Designing a minibinder against a recombinase family protein

The target is a recombinase family protein from Eubacteriales, or possibly one domain of it.

Target sequence: MDKKVQKRIAFGYNRGFSNNIEINELQAMTVKLIYELYADGESMGSISARFESCSIPSPYNNPKWGKQAISKILSYERYIGDENYPKIIDEELINRVQRVRLEKAK

Starting binder sequence: VRFSFDFDRNPKDVIEAMRRMKRFLKGGHARLFDRLLYVIKKAPDEDSENYQQAVRILKLFAHLLQ

Folding the sequences together gives this model.
């Protein structure tokens, strides 16, 4: 049954049987790896190339990740978790990524 | 050079290879690798979608160690 109220489910999550938000374990690992690699100093382009060469599933119906897709993952604040979204990325890692993003934006 | 494994092997061989790889992983990567190992161990068989996707992530770790 198709529902119009089903909105976007962020990469890393599934909508569960009770219409709750659950972690998609393998997508969440992919998100965590993106954050860790970027925090370790890899460029968004380098991360994209690695994921493409290993055929890591992207959030789009396109096998290529692209830099913009990586950037969207790195900027999505809901990964820290809230009352509805389980935490995928802890505060320490988000803060490291935000520092790197600010440095490179200049 | 050091971790060029054939990940088309049966799950027991993959798990043994992962144990050897784990010693070379640091911090957050080591923790993620442990969760990946758990996913591979819990997959019902090597044809399952979870197993196949987990192996793709494992290939990423192998690339990181090269």

All structures and outcomes here are computed predictions, unverified by measurement.

1. What does His63→Asp/Leu64→Ile do in the binder's third helix, where His63 touches target Cys54 and Leu64 touches target Leu37 and Arg50? The pair scores above the starting design and becomes the reference. Asp63 forms a salt bridge and a backbone hydrogen bond with target Arg50, while Ile64 stays against Leu37. Charge pairing is a plausible reason, though neither substitution is tested alone.

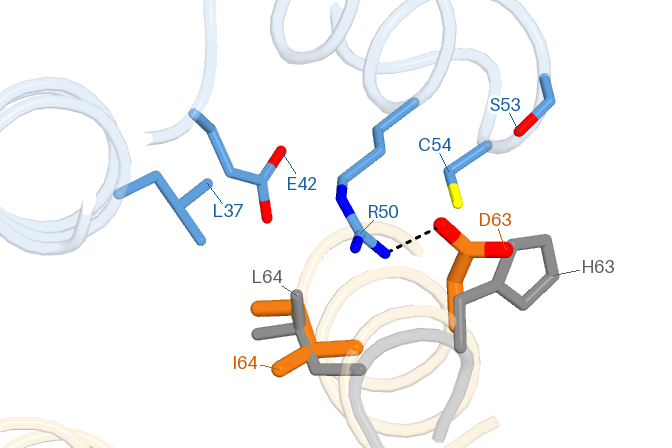
His63→Asp/Leu64→Ile near target Leu37, Arg50 and Cys54, with old side chains in gray, new ones in orange and target residues in blue. Here and below, any dashes link polar atoms that lie close in one sampled model; the text counts only contacts that most of the models share.

2. Binder Leu32, in the second helix, rests against target Lys32 and Leu33; how does Leu32→Trp fare? It scores far below the reference, so leucine stays. Tryptophan keeps those neighbors and reaches target Glu36. The contacts do not explain the drop, though the double ring may be too bulky here.

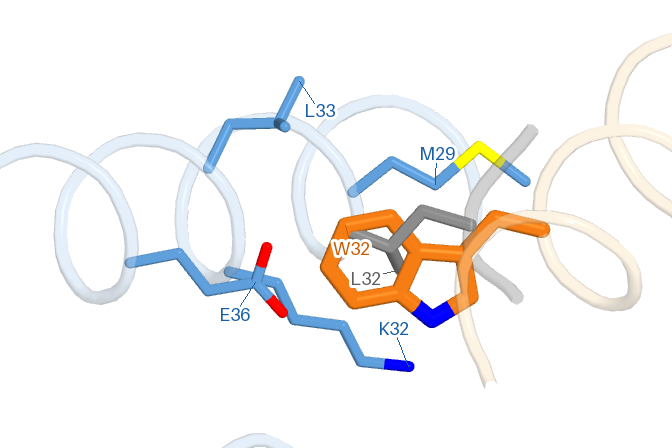
Leu32→Trp with target Met29, Lys32, Leu33 and Glu36.

3. What happens with His29→Phe, replacing a second-helix residue that leans on target Glu36 and hydrogen-bonds to it? The substitution is predicted to be beneficial and is carried forward. Phe29 gives up the hydrogen bond but lies across target Leu33, Glu36 and Leu37. Covering those leucines with a nonpolar ring is probably worth more than the polar contact.

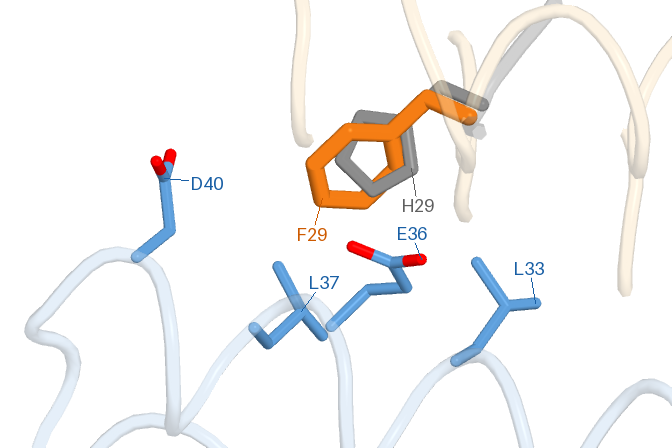
His29→Phe with target Leu33, Glu36, Leu37 and Asp40.

4. Binder Arg35 pairs with target Glu25, Lys59 grazes target Cys54, Asp63 pairs with target Arg50, and Ile64 touches target Leu37 and Arg50. What follows from Arg35→Pro/Lys59→Asn/Asp63→Asn/Ile64→Leu? The variant underperforms in silico and is dropped. Both salt bridges disappear, although Asn63 hydrogen-bonds to Arg50. Leu64 loses Leu37, and Asn59 still only grazes Cys54. The lost charge pairs could be responsible, as could a proline disturbing the second helix.

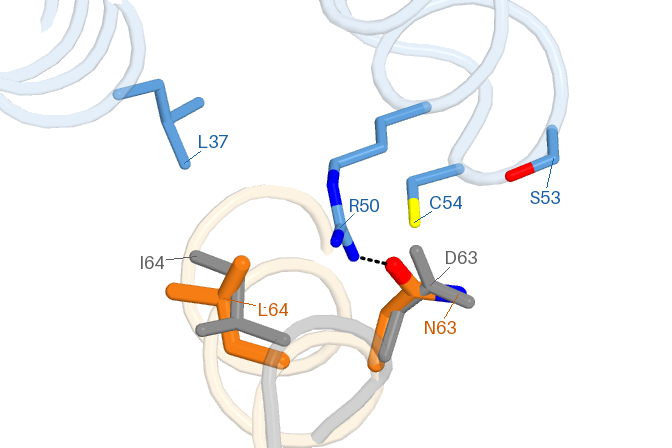
Asp63→Asn/Ile64→Leu with target Leu37, Arg50, Ser53 and Cys54.

5. How does the binder respond to Leu32→Tyr/Arg56→Phe, where Leu32 meets target Lys32 and Leu33, and Arg56, in the third helix, meets target Ser55? The pair is predicted to be strongly deleterious and is discarded. Tyr32 hydrogen-bonds to target Glu36 but leaves Leu33, while Phe56 adds target Pro57. Losing nonpolar contact with Leu33 may matter, but either substitution could carry the cost.

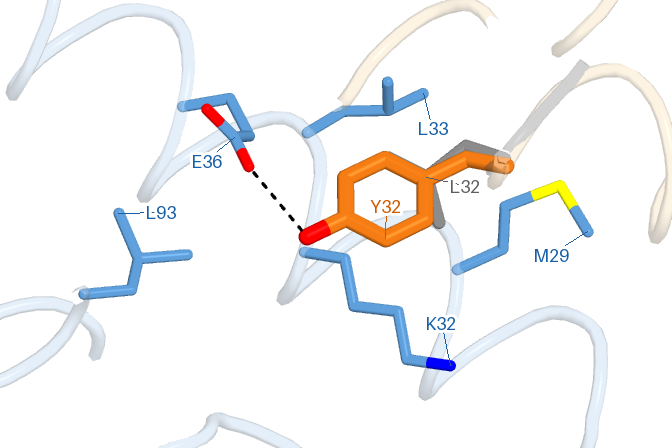
Leu32→Tyr with target Met29, Lys32, Leu33 and Glu36.

6. What about Pro11→Lys/Gly28→Ala/Val39→Ile/Gln53→Asn? In the binder, Pro11 has no lasting target contact, Gly28 brushes target Glu36, Val39 touches target Leu26, and Gln53 touches target Leu26 and Pro57. This set outperforms the reference in silico and replaces it. Ala28 settles against Glu36, and Ile39 reaches target Glu25 as well as Leu26. Asn53 keeps only Pro57, binder Ala54 now meets Leu26, and Lys11 stays clear of the target. Small additions of nonpolar bulk may improve the fit, but the credit cannot be divided.

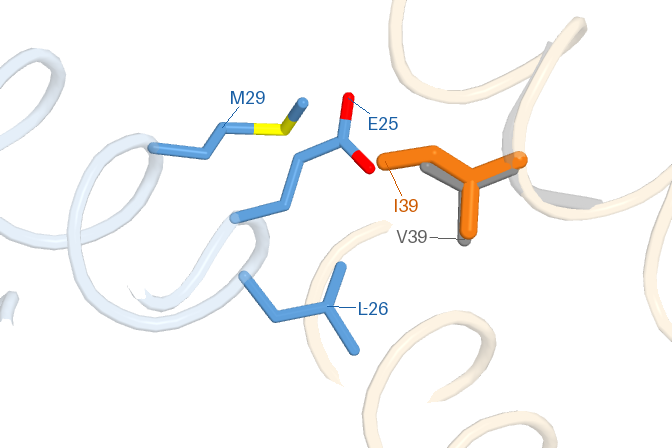
Val39→Ile with target Glu25, Leu26 and Met29.

7. Binder Ile57 sits on target Leu26, and binder Leu60 nestles among target Arg50, Phe51, Cys54 and Ile56. What comes of Ile57→Met/Leu60→His? The variant scores far below the reference and is set aside. No reliable bound arrangement emerges, so its contacts cannot be read. Polar histidine may suit this largely nonpolar site poorly, though methionine could contribute too.

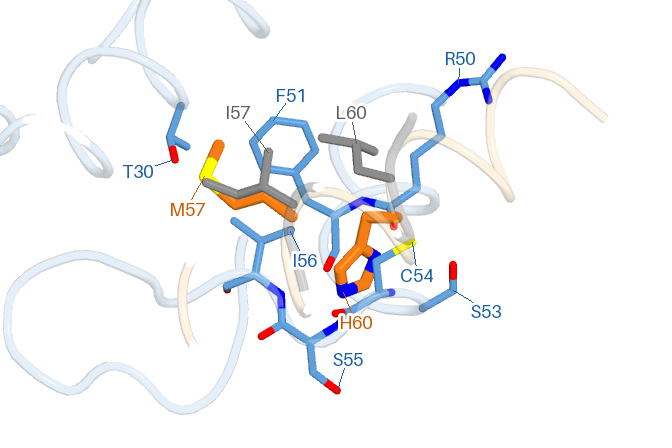
Ile57→Met/Leu60→His laid onto the earlier design's pose, with target Thr30, Arg50, Phe51, Cys54 and Ile56.

8. With binder Ala28 against target Glu36, and binder Ile64 against target Leu37 and Arg50, where does Ala28→Tyr/Ile64→Thr lead? It underperforms badly in silico, leaving the reference in place. Tyr28 extends to target Lys32. Thr64 hydrogen-bonds to Arg50 but loses Leu37, and binder Asp63 loses its backbone hydrogen bond to Arg50. Less nonpolar cover on Leu37 and crowding at binder position 28 are both possible causes.

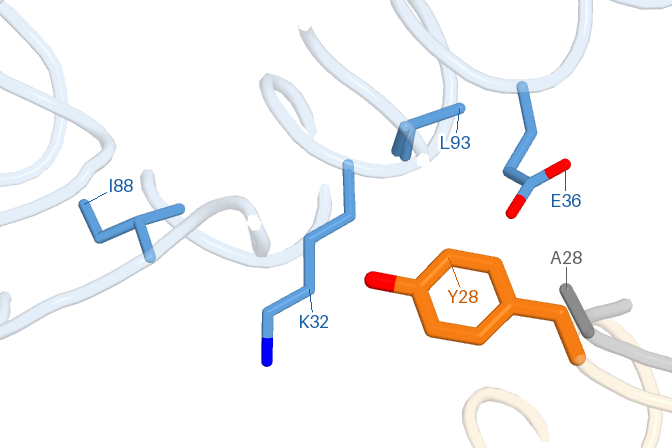
Ala28→Tyr with target Lys32, Glu36, Ile88 and Leu93.

9. What is the effect of Arg56→Ser, at the binder position resting on target Ser55? It is predicted to be neutral, and arginine is retained. Ser56 hydrogen-bonds to the backbone of target Ser55 and touches target Ile56. This loop apparently accepts a short polar side chain about as well as a long charged one.

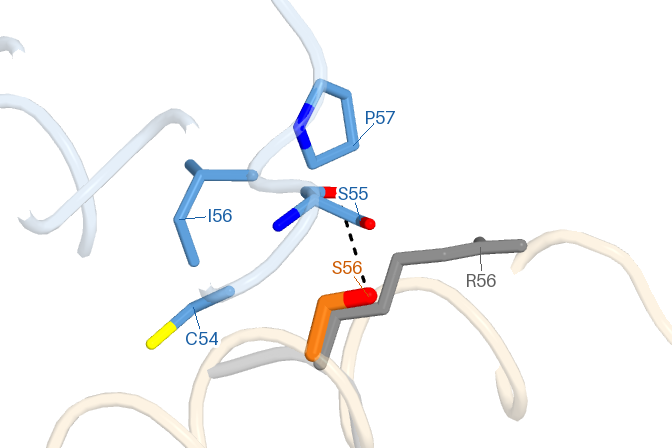
Arg56→Ser with target Cys54, Ser55, Ile56 and Pro57.

10. Binder Arg9 lies in a loop without lasting target contact, and binder Lys59 only skims target Cys54. How does Arg9→Met/Lys59→Asn compare? It scores above the reference, and both substitutions are kept. Met9 makes no stable target contact either, and Asn59 still skims Cys54, so the contacts leave this gain unexplained.

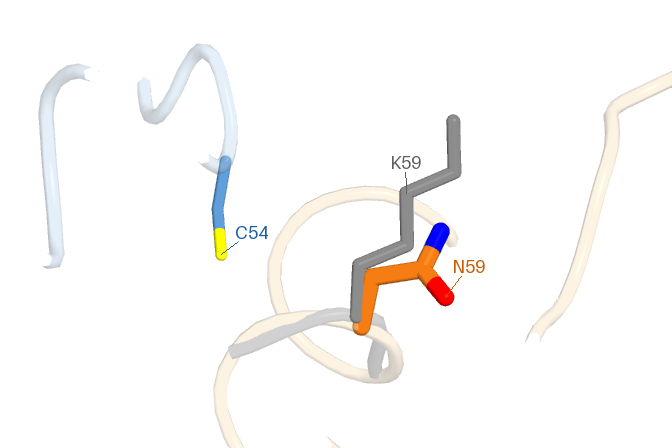
Lys59→Asn beside target Cys54.

11. What results from Ala28→Arg/Arg35→Lys/Leu60→Met/Ile64→Thr? Binder Ala28 touches target Glu36, Arg35 engages target Glu25 and Met29, Leu60 occupies the site around target Phe51, and Ile64 touches target Leu37 and Arg50. The combination is predicted to be severely deleterious and goes no further. Arg28 forms a salt bridge with Glu36 but approaches the like charge of target Arg96. Lys35 and Met60 preserve their predecessors' contacts, while Thr64 hardly reaches Leu37 or Arg50. As in step 8, a large residue at binder position 28 accompanies threonine at 64, so both remain suspects.

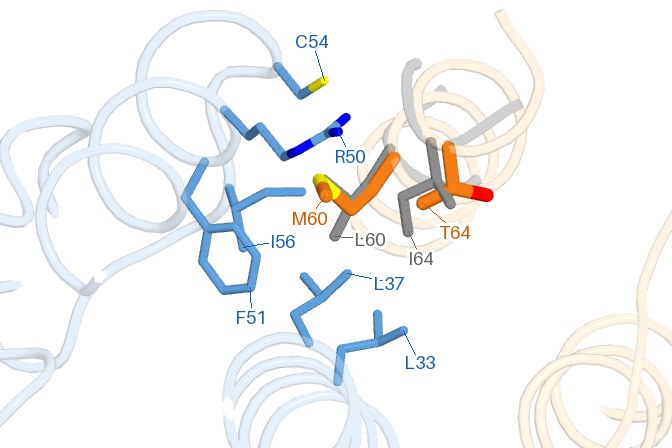
Leu60→Met/Ile64→Thr with target Leu37, Arg50, Phe51, Cys54 and Ile56.

12. Binder Phe29 covers target Leu33, Glu36 and Leu37; what does Phe29→Tyr make of that? It scores level with the reference, which keeps phenylalanine. Tyr29 holds the same contacts and adds hydrogen bonds to target Asp40 and the backbone of Glu36. The ring seems to do the work, with the new bonds perhaps only repaying the water the hydroxyl gives up.

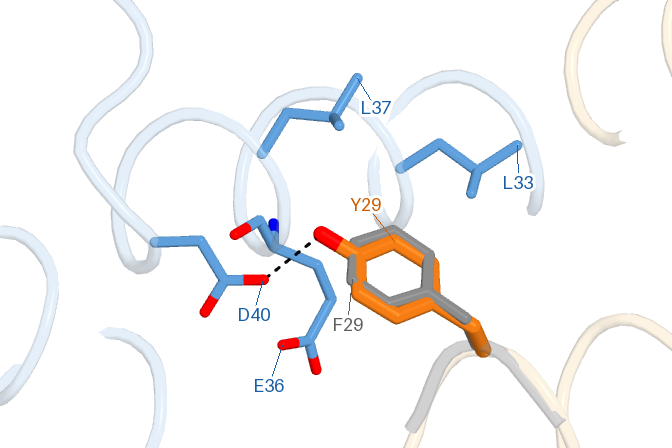
Phe29→Tyr with target Leu33, Glu36, Leu37 and Asp40.

13. How does Leu32→Phe perform at the binder position facing target Lys32 and Leu33? It performs about the same in silico, and leucine remains. Phe32 retains both neighbors and adds target Met29 and Glu36. An aromatic ring therefore appears to fit, suggesting that tryptophan's trouble was its greater size or its polar nitrogen.

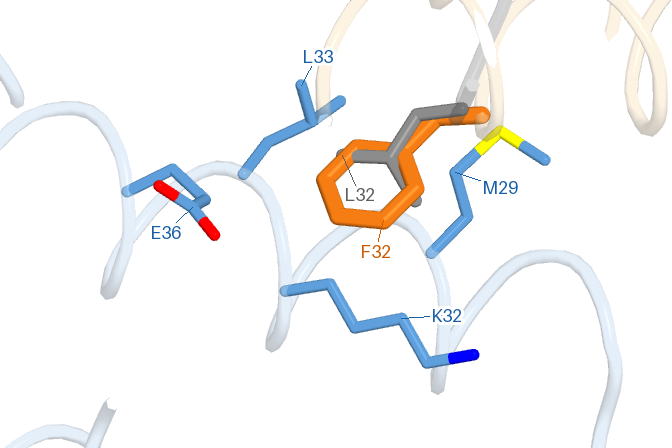
Leu32→Phe with target Met29, Lys32, Leu33 and Glu36.

14. What does Phe29→Thr/Leu32→Pro/Arg35→Glu/Asn50→Asp bring? Binder Phe29 and Leu32 share target Leu33, Arg35 pairs with target Glu25, and Asn50 brushes target Leu26. The variant scores well below the reference and is abandoned. Thr29 scarcely reaches Leu33, and Pro32 only grazes target Met29 and Lys32. Glu35 switches its salt bridge to target Lys32, while Asp50 remains marginal. Lost packing and a helix-disrupting proline probably outweigh the new charge pair.

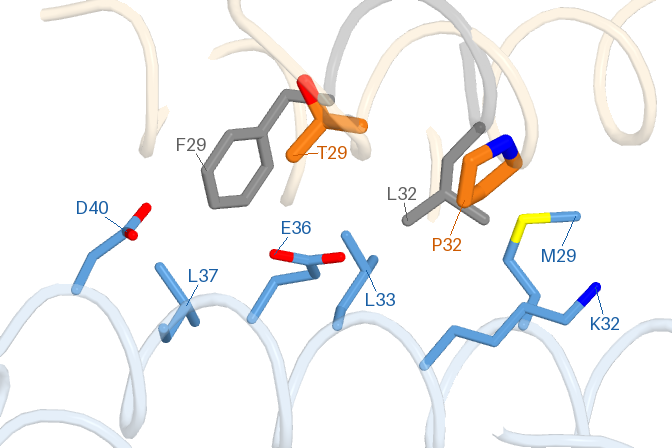
Phe29→Thr/Leu32→Pro with target Met29, Lys32, Leu33, Glu36 and Leu37.

15. Where binder Phe29 spans target Leu33, Glu36 and Leu37, and binder Leu36 touches target Met29, what does Phe29→Glu/Leu36→Phe do? It underperforms by a wide margin in silico, so the reference stands. Glu29 loses the ring's packing and puts negative charge near target Glu36. Phe36 adds target Leu26, but binder Ala28 slips off Glu36 and binder Leu32 off Leu33. Repulsion and uncovered leucines are likely causes, though Phe36 may share the blame.

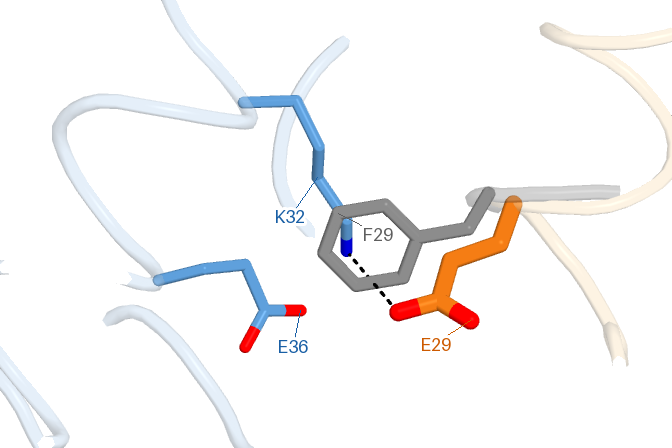
Phe29→Glu near target Lys32 and Glu36, with the old binder laid onto the new pose.

16. How does Leu32→Ala/Arg35→Lys/Leu60→Phe/Ile64→Leu turn out? Binder Leu32 touches target Lys32 and Leu33, Arg35 pairs with target Glu25, Leu60 sits by target Phe51 and Ile56, and Ile64 meets target Leu37 and Arg50. The set is predicted to be deleterious and is not adopted. Ala32 merely brushes target Met29, and Lys35 keeps the salt bridge but nears positively charged target Lys32. Phe60 gains Leu33 and Leu37 while losing Ile56, Leu64 makes only faint contact, and binder Asp63 loses its backbone hydrogen bond to Arg50. The larger ring perhaps cannot make up for looser packing elsewhere.

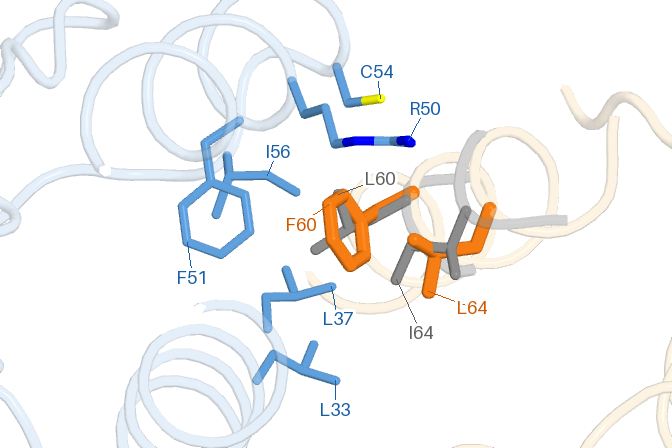
Leu60→Phe/Ile64→Leu with target Leu33, Leu37, Arg50, Phe51 and Ile56.

The best design overall is the reference from step 10, which combines the substitutions of steps 1, 3, 6 and 10. It scores far above the start, with a confidently predicted interface.

Final binder sequence: VRFSFDFDMNKKDVIEAMRRMKRFLKGAFARLFDRLLYIIKKAPDEDSENYQNAVRILNLFADILQ

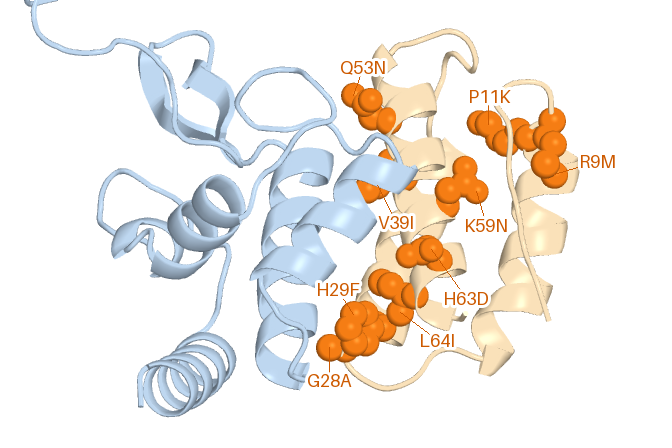
The final complex, with the target in pale blue, the binder in pale orange and side chains that differ from the start as orange spheres.

What, then, does this target want? The predictions favor a nonpolar core contributed by the binder's second and third helices. Binder position 29 does best with phenylalanine or tyrosine over target Leu33 and Leu37, and position 32 with leucine or phenylalanine against target Lys32 and Leu33. Binder Leu60 fills the site around target Phe51, Ile64 covers target Leu37, and Ala28 fits beside target Glu36, although these preferences rest on combined substitutions. Binder Leu36, Ile39, Ala54, Ile57 and Phe61 complete the packing on target Leu26, Met29 and Leu33.

Around that core, the predictions favor complementary charges, with binder Arg35 opposite target Glu25 and binder Asp63 opposite target Arg50. Binder position 56 accepts arginine or serine.

They argue most directly against tryptophan at binder position 32. Less certainly, they disfavor tyrosine there, proline within the second helix, large residues at 28, glutamate or threonine at 29, histidine at 60 and threonine at 64. Against this target, an extra hydrogen bond or salt bridge appears to be a poor trade for well-fitted nonpolar packing.